Minibinder design against a bacterial multi-ubiquitin domain-containing protein

Target sequence, possibly a single domain of the protein: MYENNDIDEVIDLEIYAKESKDTPFGRKVRYRVKIDDKYYIIDHREPTGRELLRIADMNPPEGYRLDQKLRGGATKKIELDEKVDLAQPGIERFITIPLDTTEG

Starting minibinder, 75 residues: QEEEEEEEEEEEMIEAAIKQLDEKLELIKRGEITIQDIIRFLNRLLEDYSERVKRRIYEEFNRRLREIMEELEAQ

Backbone model:
């Protein structure tokens, strides 16, 4: 048995700065992100917070808050329907927080 | 001189993290998350930080928790 997850084979460093899904070289751009302690591969430029939470197996997404880690120690809350632009330098990093739904 | 610039950058990182801590503490007050959730959040937020910066942030976290406990006792 083998895995189809090629995280170590993802070429994402120099291409993400070009903002193109299909470059002149015929390659499709894939994006590596870190959500909590794990890395994931995203095949499009602007996933929503809901999509990010689902990929991280945070189901249902409405039970979680998603924060994007920014440079310098700040974070930004990502709404479930908010698109995140992955075509930026480096690996985008996110932190999830389970919400206490037992009170409501 | 380089030490001064590094110290200034670390203080900015600490300030930004404290703002995030304060926001999360408000979620605790509203019953939306637990103290355990904040600790896990801080561990992930600070994973690349120096031990000096981590210590400063956790000291502020402990101080703010004490303020919350004192507030509850005054009720």
């Amino acid at each position: 048995m083998y895995e189809n997850n090629d995280i170590d084979e993802v070429i994402d460093l120099e291409i993400y700065a070009k903002e193109s899904k299909d470059t002149p070289f015929g390659r499709k751009v894939r994006y590596r992100v870190k959500i909590d302690d794990k890395y994931y591969i995203i095949d499009h430029r602007e996933p929503t917070g809901r999509e990010l939470l689902r990929i991280a197996d945070m189901n249902p997404p409405e039970g979680y808050r998603l924060d994007q880690k920014l440079r310098g120690g700040a974070t930004k809350k990502i709404e479930l329907d908010e698109k995140v632009d992955l075509a930026q330098p480096g690996i985008e990093r996110f932190i999830t927080i389970p919400l206490d739904t037992t009170e409501g | 001189q380089e030490e001064e610039e590094e110290e200034e950058e670390e203080e900015e990182m600490i300030e930004a993290a404290i703002k995030q801590l304060d926001e999360k503490l408000e979620l605790i007050k509203r019953g939306e998350i637990t103290i355990q959730d904040i600790i896990r959040f801080l561990n992930r937020l600070l994973e690349d930080y120096s031990e000096r910066v981590k210590r400063r942030i956790y000291e502020e976290f402990n101080r703010r928790l004490r303020e919350i406990m004192e507030e509850l006792e005054a009720q």

The site lay mostly on the target's strands, where hydrophobic Ile95 and Ile97 sat beside Arg65, Asp67, Lys69 and Thr75. Binder helix 1 ran past target Gly72 to Thr75 and on to Arg65, while helix 2 covered the two isoleucines and reached target Asp36 and Asp37. All structures here were modeled, and all binding outcomes were predicted from them rather than measured. Each step changed the parent sequence, meaning the best binder up to that point.

1. A16N changed a helix 1 alanine that rested against target Gly73 and Ala74. The change seemed to help predicted binding and was carried forward. Asn16 kept both contacts and added a hydrogen bond to the backbone of target Gly72, suggesting that a short amide suited this exposed stretch of main chain.

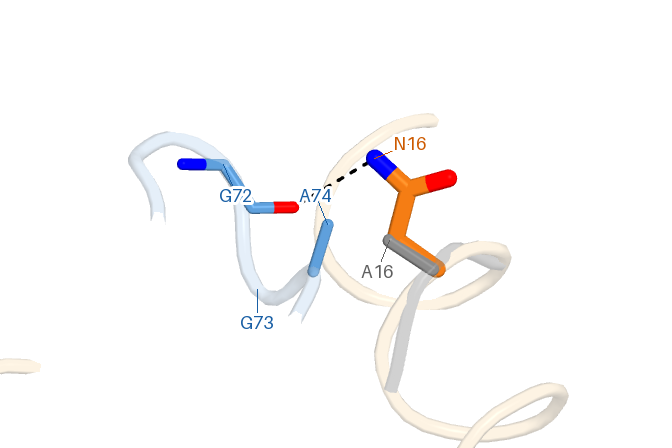
A16N beside target Gly72, Gly73 and Ala74, with the old side chain gray, the new one orange and target residues blue. Dashes in these pictures mark polar contacts in a single prediction; the text follows the consensus of the predictions, so the two can differ.

2. E12R, L27S and Y49H came together. Binder Glu12 and Leu27 had grazed target Gly72 and Arg65, respectively, and Tyr49 had hydrogen-bonded to the backbone of target Gly73. Applied to the parent sequence, they yielded a far looser predicted binder and were dropped. The variant could not be placed reliably, and no single change could be blamed.

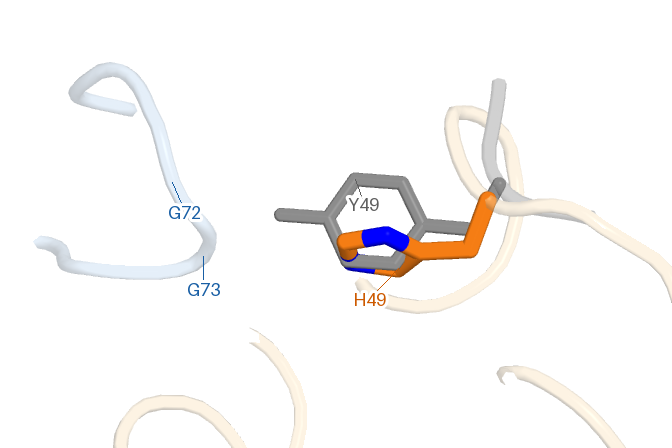
Y49H laid onto the earlier pose, near target Gly72 and Gly73.

3. K24M, I33V and F41Y replaced residues that all touched target Ile97. Binder Lys24 had also paired with target Asp67 while lying near the like-charged Arg65, and Phe41 had covered target Ile95. Introducing them gave a large improvement in computed binding, and all were kept. Tyr41 retained both isoleucine contacts and hydrogen-bonded to target Asp67, as binder Gln20 now did. Met24 leaned on target Arg65, and Val33 stayed on target Ile97. The new hydroxyl and relief of charge repulsion plausibly outweighed hydrogen bonds lost by binder Arg44 and Tyr49, though no change was isolated.

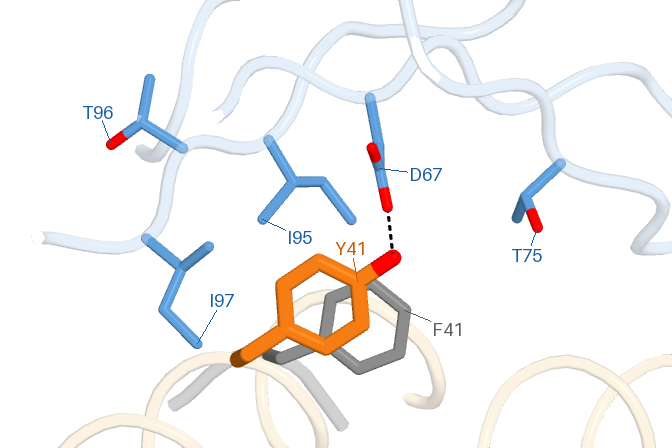
F41Y among target Asp67, Ile95 and Ile97.

4. D37V replaced the helix 2 aspartate lying against target Ile97 and Pro98. In the model it rendered the binder no more or less sticky, and the parent sequence stood. Val37 touched only target Pro98, while binder Met24 gained contact with target Ile97 and binder Val33 lost it, apparently an even trade.

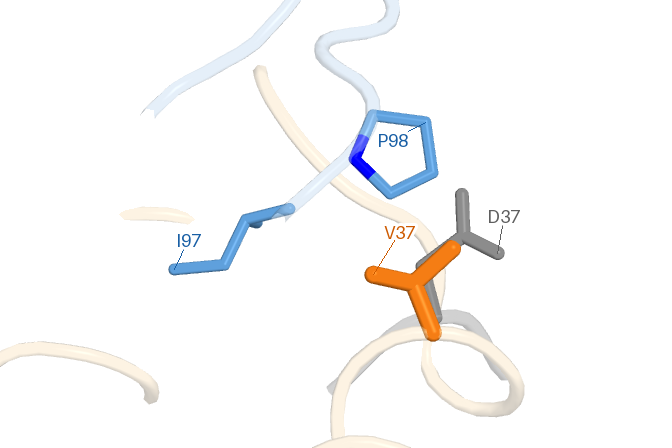
D37V beside target Ile97 and Pro98.

5. Y41N removed the ring that covered target Ile95 and Ile97 and hydrogen-bonded to Asp67. Should the binder carry it, the prediction ran, affinity would fall steeply. No dependable complex emerged. Asparagine was probably too short and polar to span the isoleucines and reach the carboxylate.

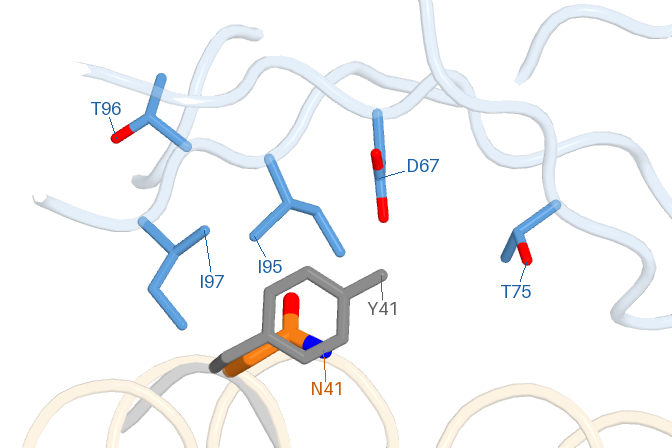
Y41N laid onto the earlier pose, with target Asp67, Ile95 and Ile97.

6. Y41R put a long, positive side chain in place of the same tyrosine, opposite target Asp67 and the isoleucines. The change seemed to hurt predicted binding badly, and the binder's placement became uncertain. Arginine could in principle pair with aspartate, but likely made a poor substitute for a rigid ring on this hydrophobic surface.

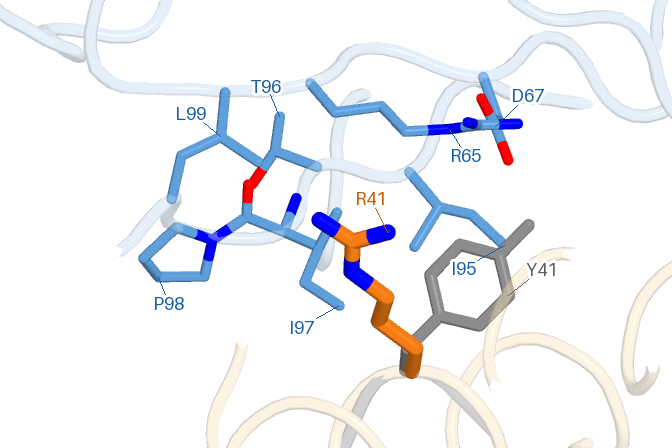
Y41R laid onto the earlier pose, near target Arg65, Asp67, Ile95 and Ile97.

7. Y41W offered a larger aromatic where tyrosine had met target Asp67, Ile95 and Ile97. Applied to this binder, it yielded far looser modeled binding, so Tyr41 stayed. Trp41 kept the hydrogen bond and both isoleucine contacts but no longer packed against target Asp67, and binder Gln20 lost its bond to that residue. The extra bulk may have disturbed a closely fitted polar network.

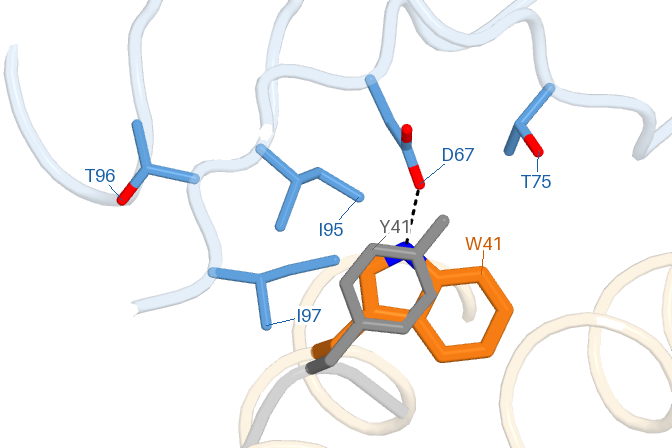
Y41W among target Asp67, Thr75, Ile95 and Ile97.

8. V33H changed the loop valine resting on target Ile97. Introducing it brought a sharp decline in predicted binding. His33 touched target Ile97 and Leu99 and hydrogen-bonded to the Pro98 backbone, but the main-chain bond between binder Glu32 and target Asp100 disappeared. The larger side chain may have pushed the loop out of register.

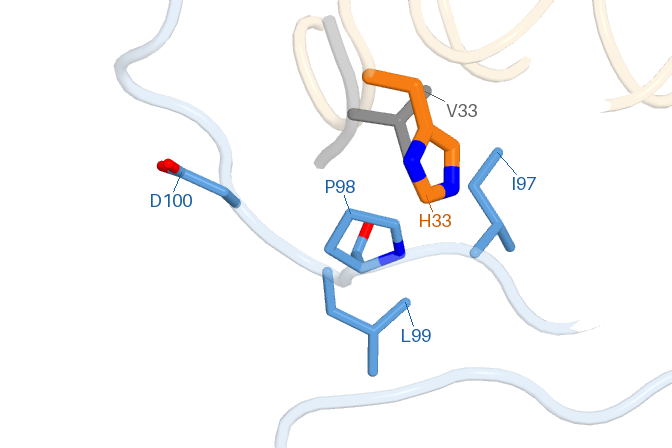
V33H beside target Ile97, Pro98, Leu99 and Asp100.

9. G31I replaced a loop glycine that only brushed target Asp100. It rendered the binder far less sticky in the model, with no trustworthy bound arrangement. Glycine allows backbone angles that branched residues resist, so the turn between the helices may have been strained.

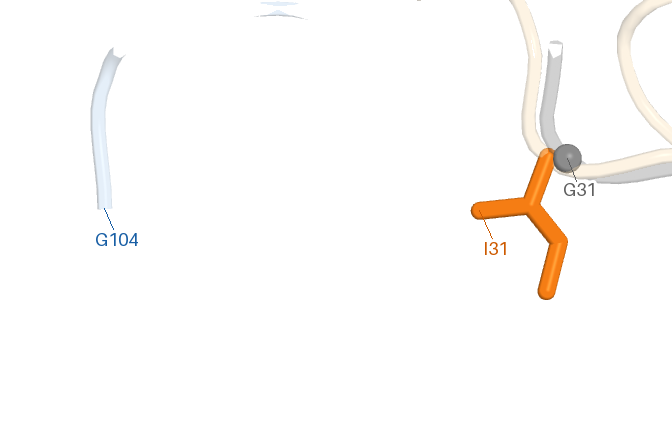
G31I with target Gly104.

10. M24Y replaced the helix 1 methionine lying against target Arg65. With it, affinity was expected to hold about steady, and Met24 was retained. Tyr24 hydrogen-bonded to target Asp67 and Thr75 and touched Ile97, but binder Asn16 lost its hold on target Gly72 through Ala74. Gains at one part of the helix apparently came at the expense of another.

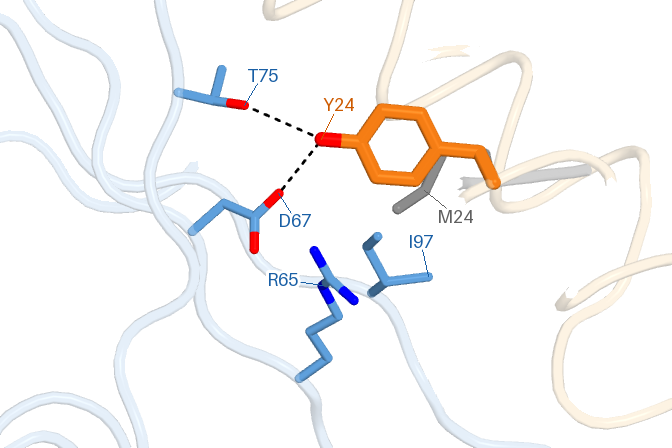
M24Y among target Arg65, Asp67, Thr75 and Ile97.

11. M13L, G31A and I38K altered residues in marginal contact with target Gly72, Asp100 and Ile97, respectively. The changes seemed to hurt computed binding greatly. Leu13 settled against target Gly72 and binder Asp48 paired with target Arg93, while binder Gln20 lost its packing against target Thr75. These shifts hardly explained the drop. Losing the loop glycine or placing lysine by a hydrophobic patch might have contributed.

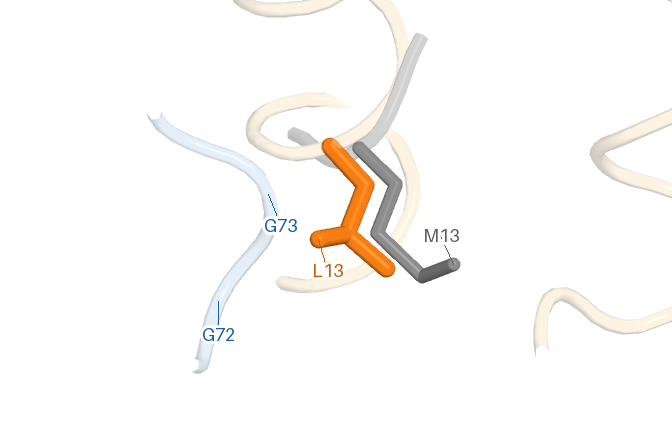
M13L beside target Gly72 and Gly73.

12. E23F replaced the helix 1 glutamate that formed a salt bridge with target Arg65. Applied to the parent sequence, it yielded a looser predicted binder. Phe23 lay against that arginine, and binder Tyr41 lost contact with target Ile97. Ring packing seemed an inadequate replacement for the charge pair.

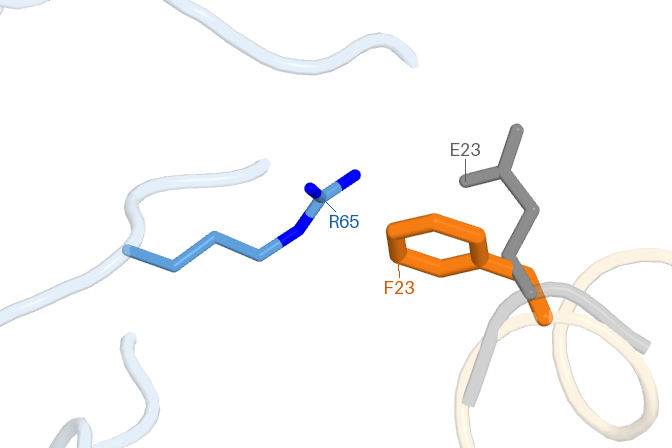
E23F beside target Arg65.

13. V33F put an aromatic ring where valine had touched target Ile97. Introducing it produced a steep decline in modeled binding. Phe33 reached target Ile97 and Pro98, while binder Asp37 lost contact with that isoleucine. Together with the histidine result, this suggested little room for a ring, whether polar or hydrophobic.

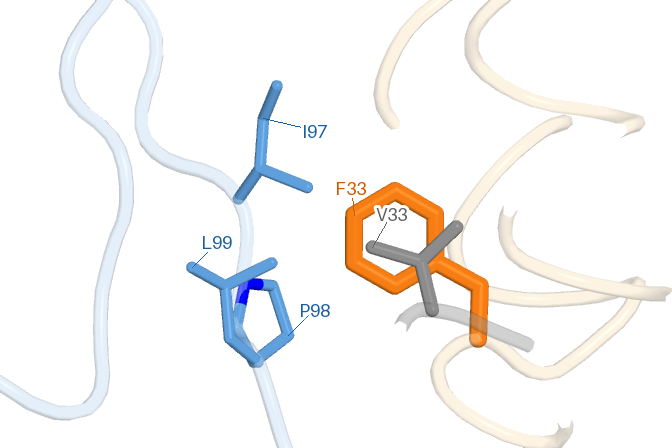
V33F beside target Ile97, Pro98 and Leu99.

14. D37M exchanged the binder aspartate on target Ile97 and Pro98 for a flexible, nonpolar residue. It left the modeled binder about as sticky as before and was not kept. Met37 touched target Pro98 and Asp100. As with valine, added hydrophobicity here appeared to offer no advantage.

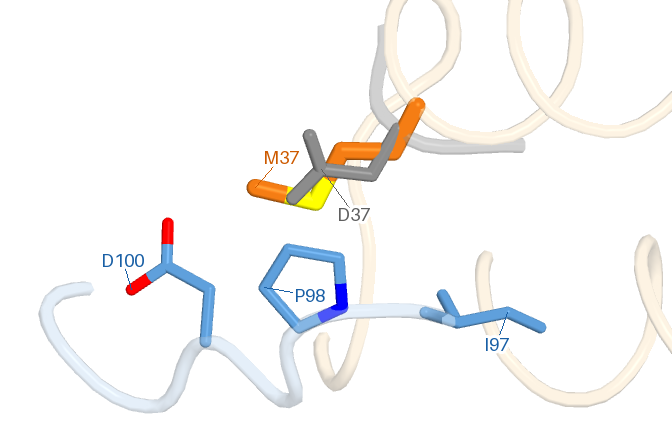
D37M beside target Ile97, Pro98 and Asp100.

15. E32D, Y41I and E47K came together. Binder Glu32 had bonded to the backbone of target Asp100, Tyr41 had bridged target Asp67 and the isoleucines, and Glu47 had paired with target Lys34 and Arg93. Should the binder carry all three, its affinity was predicted to fall sharply. No reliable pose was found. Losing Tyr41 was a likely cause given earlier steps, though the charge reversal could also have mattered.

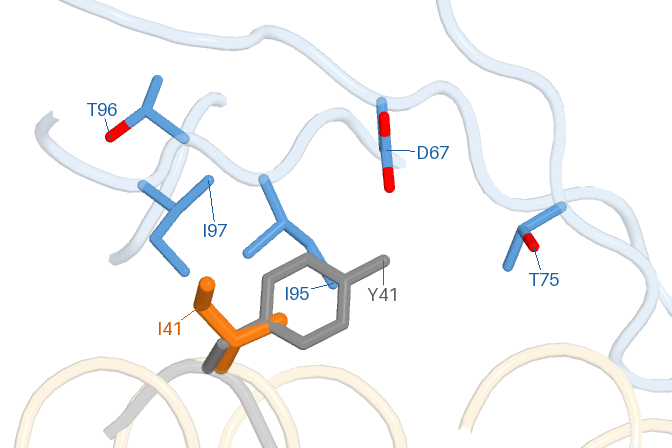
Y41I laid onto the earlier pose, with target Asp67, Ile95 and Ile97.

16. M13Q changed a helix 1 methionine that skimmed target Gly72. The change seemed to help predicted binding and joined the parent sequence. Gln13 also only skimmed that glycine, while binder Tyr49 gained a hydrogen bond to target Lys69. Local contacts did not explain the gain, which may have been indirect.

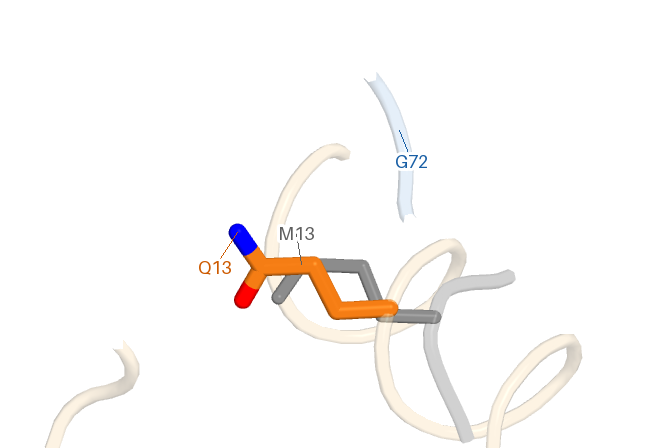
M13Q near target Gly72.

17. Y49I replaced the loop tyrosine that lay along target Lys69 and hydrogen-bonded to it. Applied to the new parent sequence, it yielded a far looser computed binder. Ile49 made no consistent contact with the target, probably because it lacked both the ring's reach and the hydroxyl.

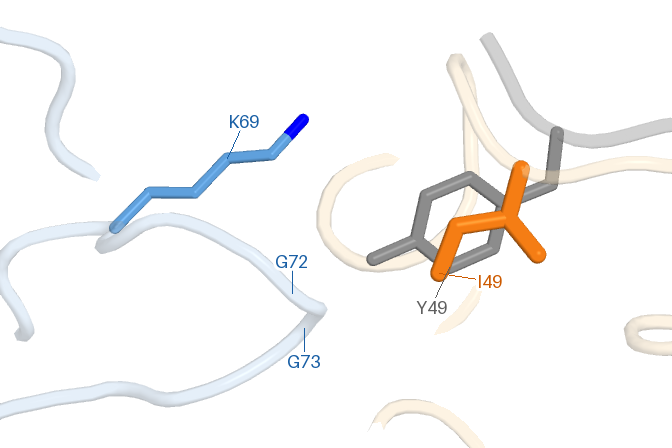
Y49I near target Lys69, Gly72 and Gly73.

18. E32M changed the loop residue whose backbone bonded to that of target Asp100. Introducing it gave no clear shift in predicted binding, and Glu32 stayed. Met32 preserved the bond, consistent with an interaction that depended on main-chain position more than on side-chain charge.

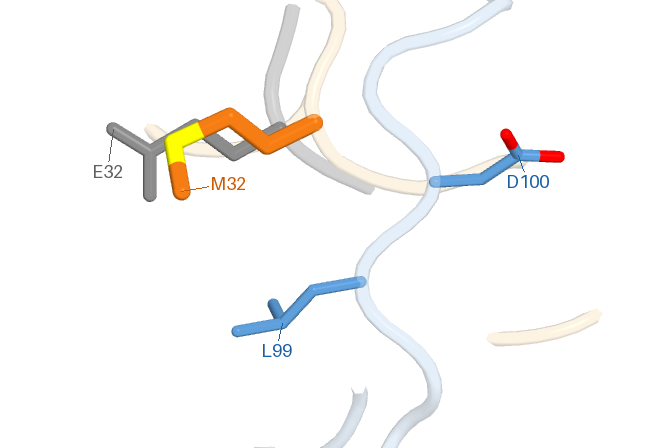
E32M beside target Leu99 and Asp100.

19. E8R, Q20A and R44Y came together. Binder Glu8 had made no lasting contact, Gln20 had hydrogen-bonded to target Asp67 and Thr75, and Arg44 had paired with target Asp36 and Asp37 while touching Ile95. The set rendered the binder neither more nor less sticky in the model and was not adopted. Arg8 remained free, and Ala20 lost the hydrogen bonds. Tyr44 lay against target Asp36, Asp37 and Ile95 and made a backbone hydrogen bond with target Arg93, perhaps offsetting the losses.

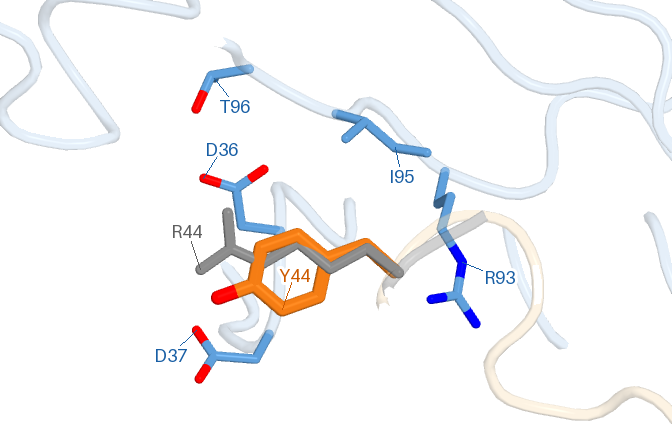
R44Y among target Asp36, Asp37, Arg93 and Ile95.

The best design came from step 16. It carried M13Q, A16N, K24M, I33V and F41Y and was predicted to bind far better than the start.

Final sequence: QEEEEEEEEEEEQIENAIKQLDEMLELIKRGEVTIQDIIRYLNRLLEDYSERVKRRIYEEFNRRLREIMEELEAQ

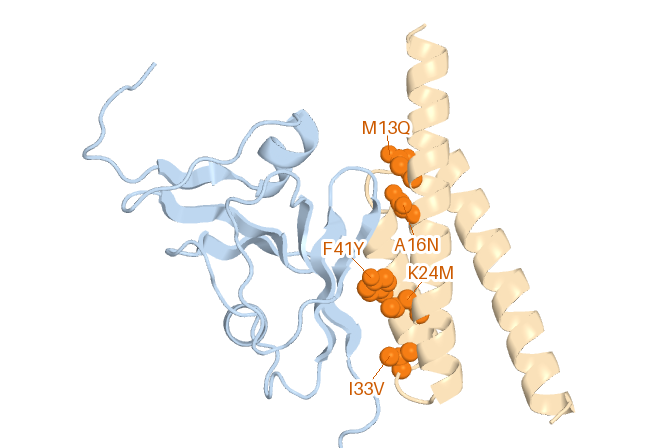
The final complex, with the target pale blue, the binder pale orange and the side chains changed from the start as orange spheres.

The predictions favored a binder that covered target Ile95 and Ile97 while satisfying the polar groups beside them. Binder Tyr41 did both, its ring on the isoleucines and its hydroxyl at target Asp67. Around it, they favored a compact hydrophobic residue at binder position 33, asparagine at 16 for the backbone of target Gly72, glutamate at 23 for target Arg65, and tyrosine at 49 for target Lys69. Glutamine was preferred to methionine at binder position 13, and uncharged methionine and tyrosine served about equally at 24.

Binder positions 32 and 37 tolerated the single changes tried, and the contacts of Gln20 and Arg44 could be traded within one combined change. The predictions argued against asparagine, arginine or even tryptophan at binder position 41, rings at 33, a bulky replacement for Gly31, and giving up the Glu23 salt bridge or the Tyr49 ring. New contacts tended to bring no predicted benefit when they displaced existing ones.